# Exploring a minibinder for an Aquimarina HTH domain-containing protein

Target, an HTH domain-containing protein from Aquimarina: MNVIIKQIELIARIDQLIRLEATGCPVSLSKRLGVSKTTLYRIINTMKDLNAPVVYDPYVESFVYEEAVGFQFGFYTSASLNANRQGVKKYA

Starting minibinder: SKKEKFLRDAAELYEELSKKLKQLDPNEFFVFATFSKNPKPVTLENFKEEFSDLVKKLEKIVDD

A model of the two together, with the target as the first chain:
């Protein structure tokens, strides 16, 4: 599988979990995703470089966004973008 | 190495996305990886720069 697509899919999974406030703590999240904690934090820092306002909230035990955002990557029509605002659109 | 595979995969994805961009229907557009509330569509004119910028950010995830 293309490594870049794998990274984008991981970001999209993390985005969905963040919006549900359901990532768990960093150790639990890294285990769920099958990555090291070091790799997880590299992914989180990359999300910040992509303008994600992500922080960890220990009271919720989840990463959270500080404002309403969602991850977008792919090919869209105007209708599909509105219907699919929260997800990565399939490309191919 | 992992870096070498990453760069080969980037070149492959560049060519695949470039082909898709050239064949877009008038009502379709492409959005790069973004958390913006108002994402900017990618065009053939800005594609190379935008793809290069994305690859640089994603490369930071790759282990040495």
């Amino acid at each position: 599988m293309n490594v870049i697509i794998k990274q984008i899919e991981l970001i999209a999974r993390i985005d969905q979990l963040i919006r549900l406030e359901a990532t768990g703590c960093p150790v639990s999240l890294s285990k769920r995703l099958g990555v090291s904690k070091t790799t997880l934090y590299r992914i989180i820092n990359t999300m910040k470089d992509l303008n994600a306002p992500v922080v960890y909230d220990p009271y919720v035990e989840s990463f959270v966004y500080e404002e309403a955002v969602g991850f977008q990557f792919g090919f869209y029509t105007s209708a599909s973008l509105n219907a699919n605002r929260q997800g990565v659109k399939k490309y191919a | 190495s992992k870096k070498e595979k990453f760069l080969r995969d980037a070149a492959e994805l560049y060519e695949e996305l470039s082909k898709k961009l050239k064949q877009l229907d008038p009502n379709e557009f492409f959005v790069f990886a973004t958390f913006s509330k108002n994402p900017k569509p990618v065009t053939l004119e800005n594609f190379k720069e935008e793809f290069s910028d994305l690859v640089k950010k994603l490369e930071k995830i790759v282990d040495d």

All structures and binding outcomes here are computed predictions, not measurements.

## Y14R

What happens when arginine replaces Tyr14 in the binder's first helix?

Prediction: Binding is about the same as for the parent, meaning the best design so far, which stays in place. Neither side chain keeps steady contact with the target, probably explaining the tolerance.

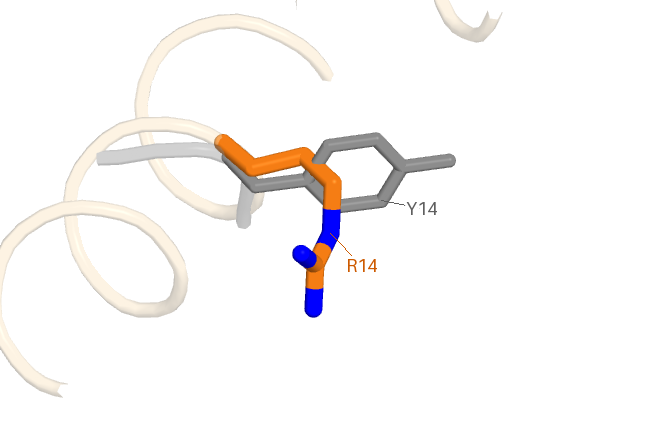
Y14R, with no target residue near enough to draw; close-ups show old side chains in gray, new ones in orange and target residues in blue. In every panel, a dashed line is a polar contact in that particular model; the text follows the consensus of the predictions, so the two can differ.

## E12N

Does removing the charge of Glu12, on the same binder helix, matter?

Prediction: The replacement is neutral and is not kept. Glu12 only grazes target Asn2, and asparagine finds no steady partner. Binder Lys5 also loses contact with target Val3, at no apparent cost.

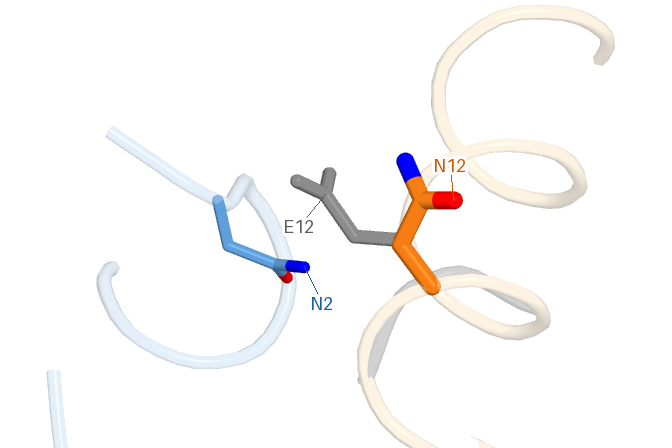
E12N beside target Asn2.

## L17F+L58A

What follows from enlarging a leucine in the binder's first helix and shrinking one in its second?

Prediction: Modelled binding is far weaker, so the parent stays. Binder position 17 trades target Phe75 and Tyr91 for Phe73. Leu58 rested against target Gln7, whereas Ala58 meets target Ile4 and makes a backbone hydrogen bond to Gln7. Binder Lys5, Phe32 and Lys57 also lose interactions. Disrupted hydrophobic packing is a plausible cause, but neither replacement is tested alone.

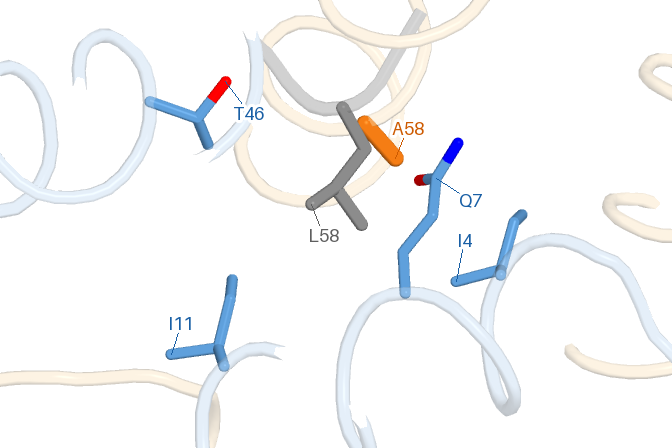
L58A among target Ile4, Gln7, Ile11 and Thr46.

## D9E+L58F

How does the binder fare with a longer acid at position 9 and a ring at 58?

Prediction: This candidate is level with the parent and is set aside. Glu9 preserves the first helix's hydrogen bonds to target Asn2 and Val3. Phe58 retains target Gln7 and adds Ile8, Ile11, Thr46 and Leu50, so broader contact need not mean stronger predicted binding.

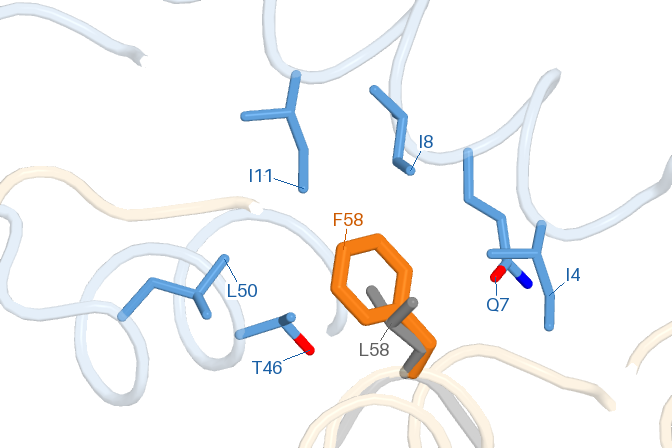
L58F with target Ile4, Gln7, Ile8, Ile11, Thr46 and Leu50.

## A10F

What does phenylalanine do in place of Ala10 in the binder's first helix?

Prediction: It is strongly deleterious and is dropped. The ring presses against target Ile4, which alanine hardly reaches, and some contacts appear elsewhere. However, backbone hydrogen bonds from binder Phe35 to target Leu50 and from binder Lys57 to target Thr46 disappear. The bulk may shift how the binder sits.

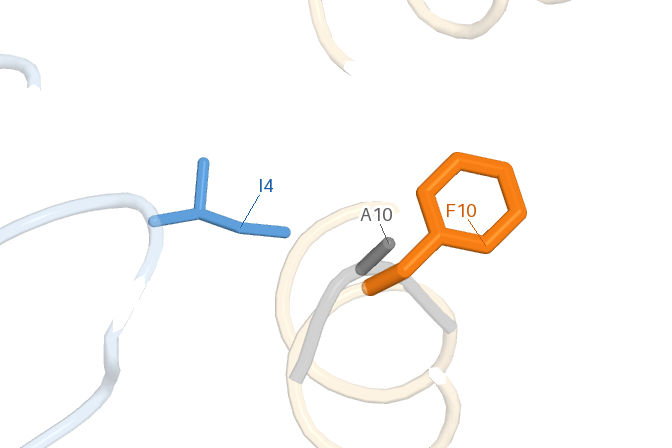
A10F next to target Ile4.

## F35Y+K37I

What if a binder loop gains a hydroxyl at 35 and loses its charge at 37?

Prediction: Expected binding hardly changes, and the parent remains. Tyr35 keeps much of phenylalanine's largely hydrophobic site, losing target Ile11, Asp15, Met47 and the backbone bond to Leu50 while gaining Asn51. Ile37 gives up a salt bridge to target Glu67. New contacts from binder Ala33, Thr34 and Pro39 may compensate.

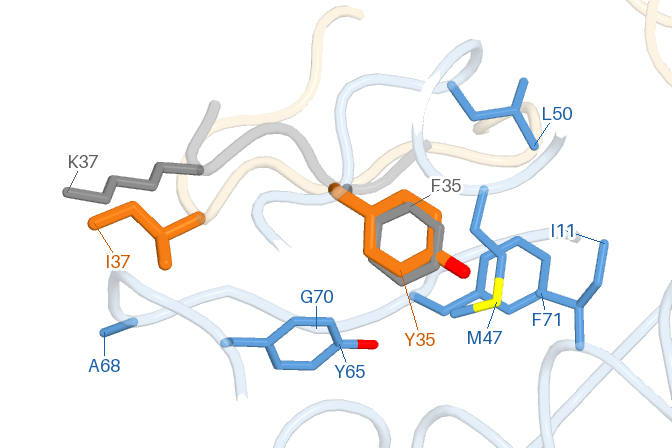
F35Y+K37I with target residues including Ile11, Leu50, Tyr65 and Phe71.

## K20L+F32H

How do leucine in the binder's first helix and histidine in its strand compare with the parent?

Prediction: The pair is neutral and is not adopted. Leu20 lies against target Phe75 as lysine did, suggesting that this contact needs no charge. His32 only brushes target Gln72 and Phe73, so the original packing against Phe73 seems dispensable here.

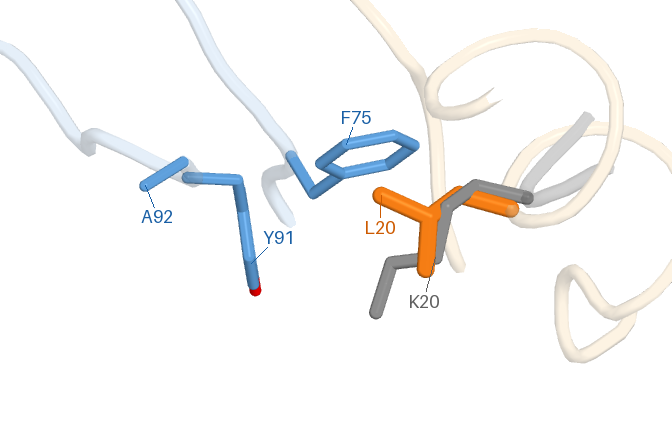
K20L near target Phe75, Tyr91 and Ala92.

## D9Q+F29Y

What comes of an amide at binder position 9 and tyrosine at strand position 29?

Prediction: The candidate roughly ties with the parent, which is retained. Gln9 maintains the bonds to target Asn2 and Val3 without a charge. Tyr29 reproduces phenylalanine's contacts, including backbone pairing with target Tyr76. Added hydrogen bonds between binder Asn27 and target Ser78 bring no clear gain.

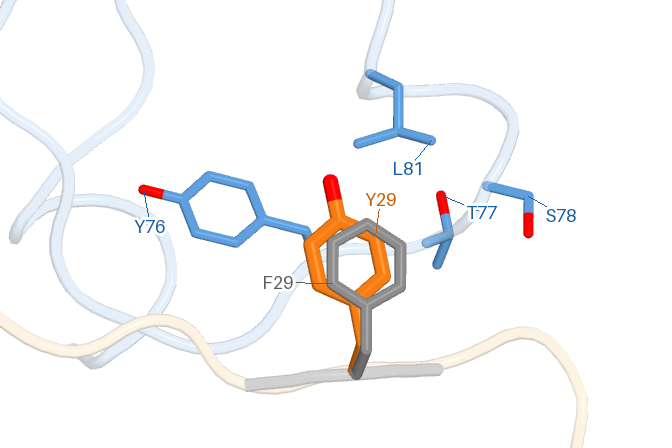
F29Y with target Tyr76, Thr77, Ser78 and Leu81.

## E28Q+F29K

Does making the start of the binder's strand more positive change anything?

Prediction: Computed binding is similar, and neither replacement is kept. Binder position 28 stays at the fringe of target Tyr76 and Thr77. Lys29 loses most of the ring's packing but retains target Leu81 and the backbone bond to Tyr76, suggesting that the backbone matters more here.

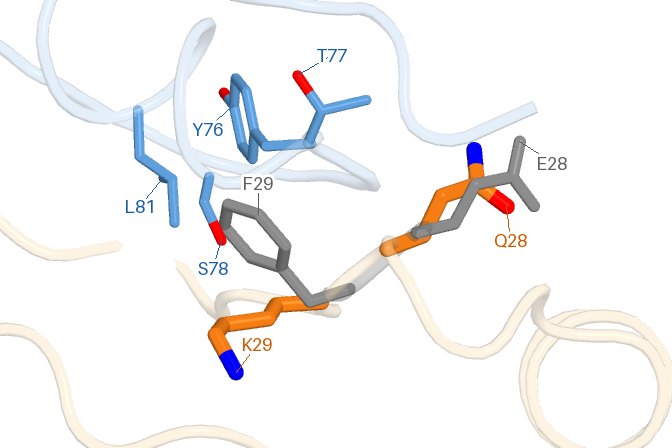
E28Q+F29K alongside target Tyr76, Thr77, Ser78 and Leu81.

## V31Y

What happens when tyrosine replaces Val31 in the binder's strand?

Prediction: Modelled binding is stronger, and this candidate becomes the parent. Tyr31 keeps valine's contacts with target Gln72 and Tyr76 and its backbone bond to Gly74, while also reaching Leu81. Binder Ala33 gains a backbone bond to target Gln72, and binder Thr34 packs against that residue, although a few other contacts lapse. Tyrosine suits strands, and its larger surface may help seat this one.

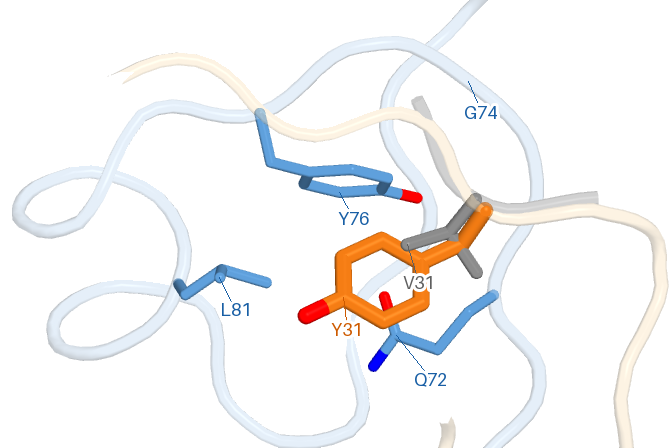
V31Y with target Gln72, Gly74, Tyr76 and Leu81.

## E16L+I61Y

How does the new parent respond to leucine in its first helix and tyrosine in its second?

Prediction: The candidate is inferior by the score and is discarded. Leu16 packs against target Tyr91, which glutamate only skimmed. Tyr61 leaves target Gln7 and Ile43 for Arg42, Asn45 and a hydrogen bond to Asp49, while binder Lys57 loses its hydrogen bonds to the target. Tyrosine may fit isoleucine's niche poorly, though its effect is not isolated.

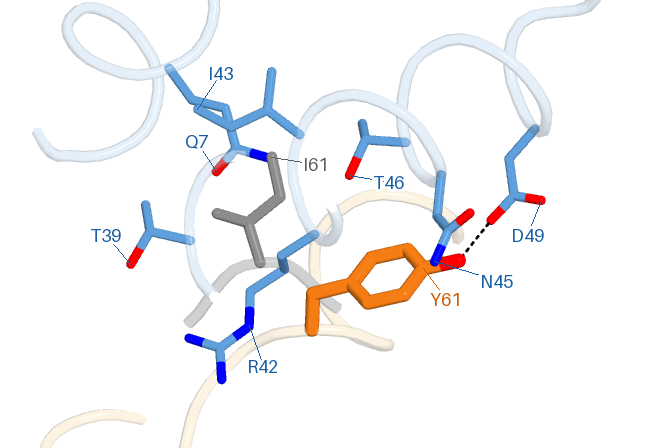
I61Y with target residues including Gln7, Arg42, Ile43, Thr46 and Asp49.

## K20R

Does arginine differ from lysine at position 20 of the binder's first helix?

Prediction: The replacement is neutral, leaving the parent unchanged. Arg20 holds on to target Phe75 but not Tyr91. Lysine, leucine and arginine all offer a hydrocarbon stretch, which may be all that target Phe75 requires.

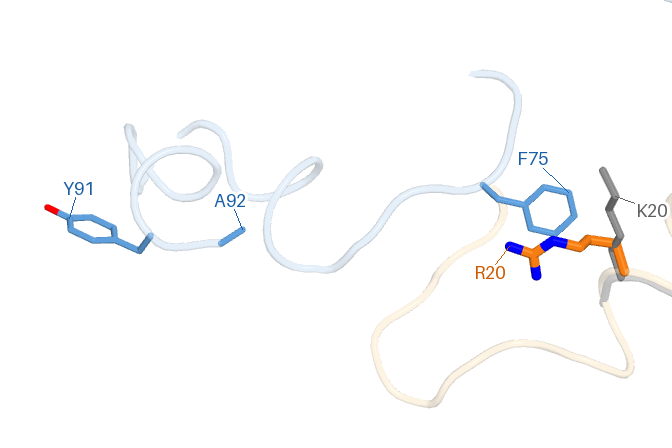
K20R near target Phe75, Tyr91 and Ala92.

## E12K+L24R

What do positive charges at binder helix position 12 and loop position 24 do?

Prediction: They make little difference and are not carried forward. Lys12, like glutamate, scarcely reaches target Asn2. Arg24 takes over leucine's contact with target Phe75, although binder Leu17 loses its own contact with that ring.

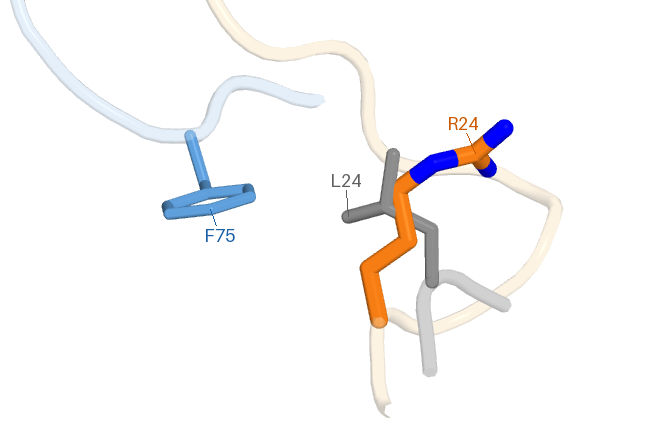
L24R beside target Phe75.

## D63E

What results from lengthening the acidic side chain near the binder's C-terminus?

Prediction: Expected binding is essentially unchanged, so Asp63 stays. Its salt bridge with target Arg42 gives way to a hydrogen bond with target Thr39, apparently an even trade.

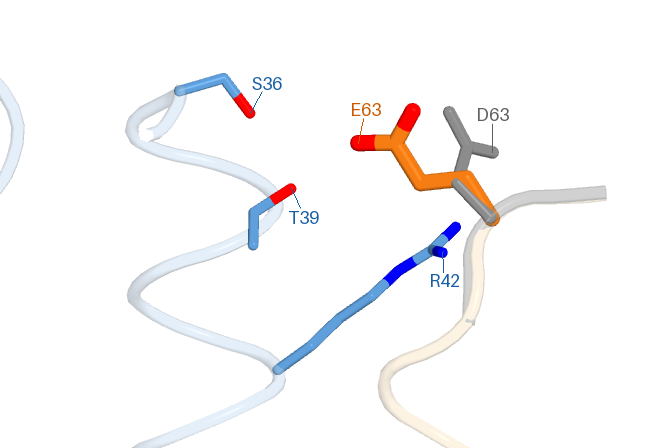
D63E with target Ser36, Thr39 and Arg42.

## F29L+K57P

How does the binder fare with leucine in its strand and proline in its second helix?

Prediction: The pair is strongly deleterious and is rejected. No reliable bound arrangement emerges, so the new contacts are unknown. In the parent, Phe29 pairs with target Tyr76, and Lys57 engages target Thr46, Asp49 and Leu50. Proline lacks the amide hydrogen a helix needs, and position 29 tolerates other side chains, making K57P the likelier, though unproven, cause.

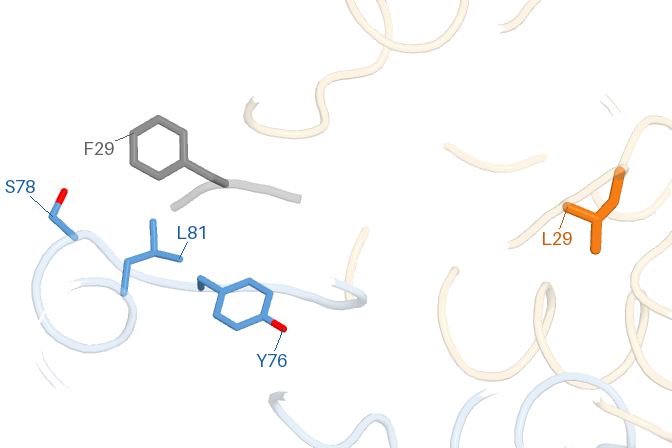
F29L laid onto the parent's pose, with target Tyr76, Ser78 and Leu81.

## F29G+F32M

What if glycine and methionine replace two phenylalanines in the binder's strand?

Prediction: The pair is beneficial and is kept. Gly29 loses target Leu81 but preserves the backbone bond to Tyr76, while Met32 inherits the contact with target Phe73. Binder Leu21 now meets target Phe75, and binder Asn27 hydrogen-bonds to target Ser78, though binder Tyr31 no longer reaches target Leu81. Longer backbone pairing may help, but the same Asn27 bonds appear in a neutral candidate. The contacts do not fully explain the gain, and neither replacement can take sole credit.

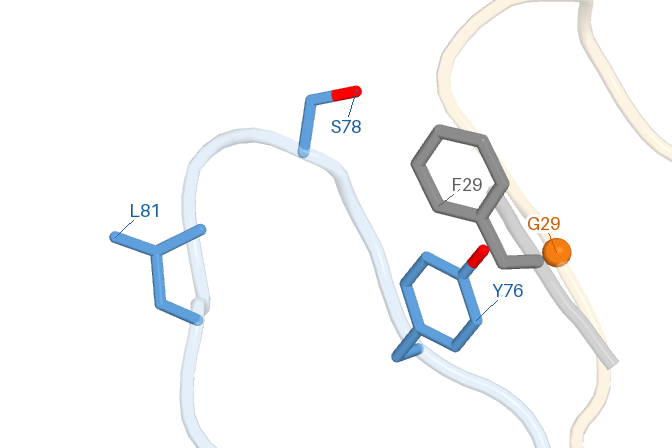
F29G with target Tyr76, Ser78 and Leu81.

## V31Y+F29G+F32M

The best design overall, predicted to bind more strongly than the start, is: SKKEKFLRDAAELYEELSKKLKQLDPNEGFYMATFSKNPKPVTLENFKEEFSDLVKKLEKIVDD

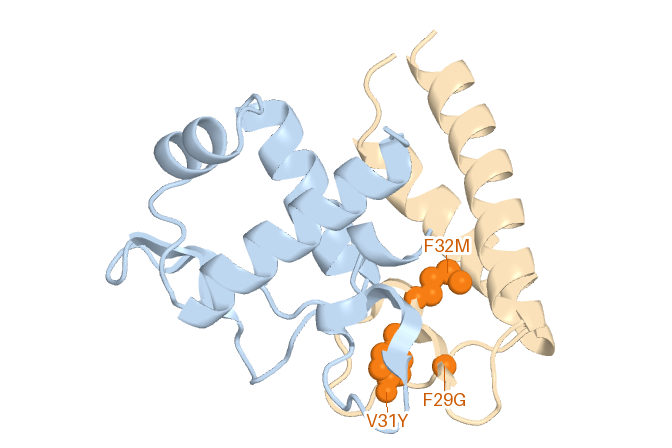
The final complex, with the target pale blue, the binder pale orange and the side chains changed by V31Y+F29G+F32M as orange spheres.

## What this target wants from a binder

The predictions favor a binder strand, positions 29 to 34, whose backbone pairs with target Gln72, Gly74 and Tyr76. Tyrosine at binder position 31 is the only replacement that helps when tried alone. Position 29 needs no ring, and glycine there is favored together with methionine at 32.

Around the strand, the favored design uses hydrophobic packing. Binder Leu17, Leu21 and Leu24 gather on target Phe75, an aromatic residue at binder 35 sits by target Leu50, Tyr65 and Phe71, and binder Ile61 meets target Ile43. Binder position 58 accepts leucine or phenylalanine, position 9 an acid or amide, and position 20 several side chains with hydrocarbon length. Positions 12, 14, 28 and 63 tolerate the changes tried without benefit.

The predictions argue against bulk at binder position 10. With less certainty, because the replacements came in pairs, they also disfavor proline at 57, tyrosine at 61, and phenylalanine at 17 combined with alanine at 58.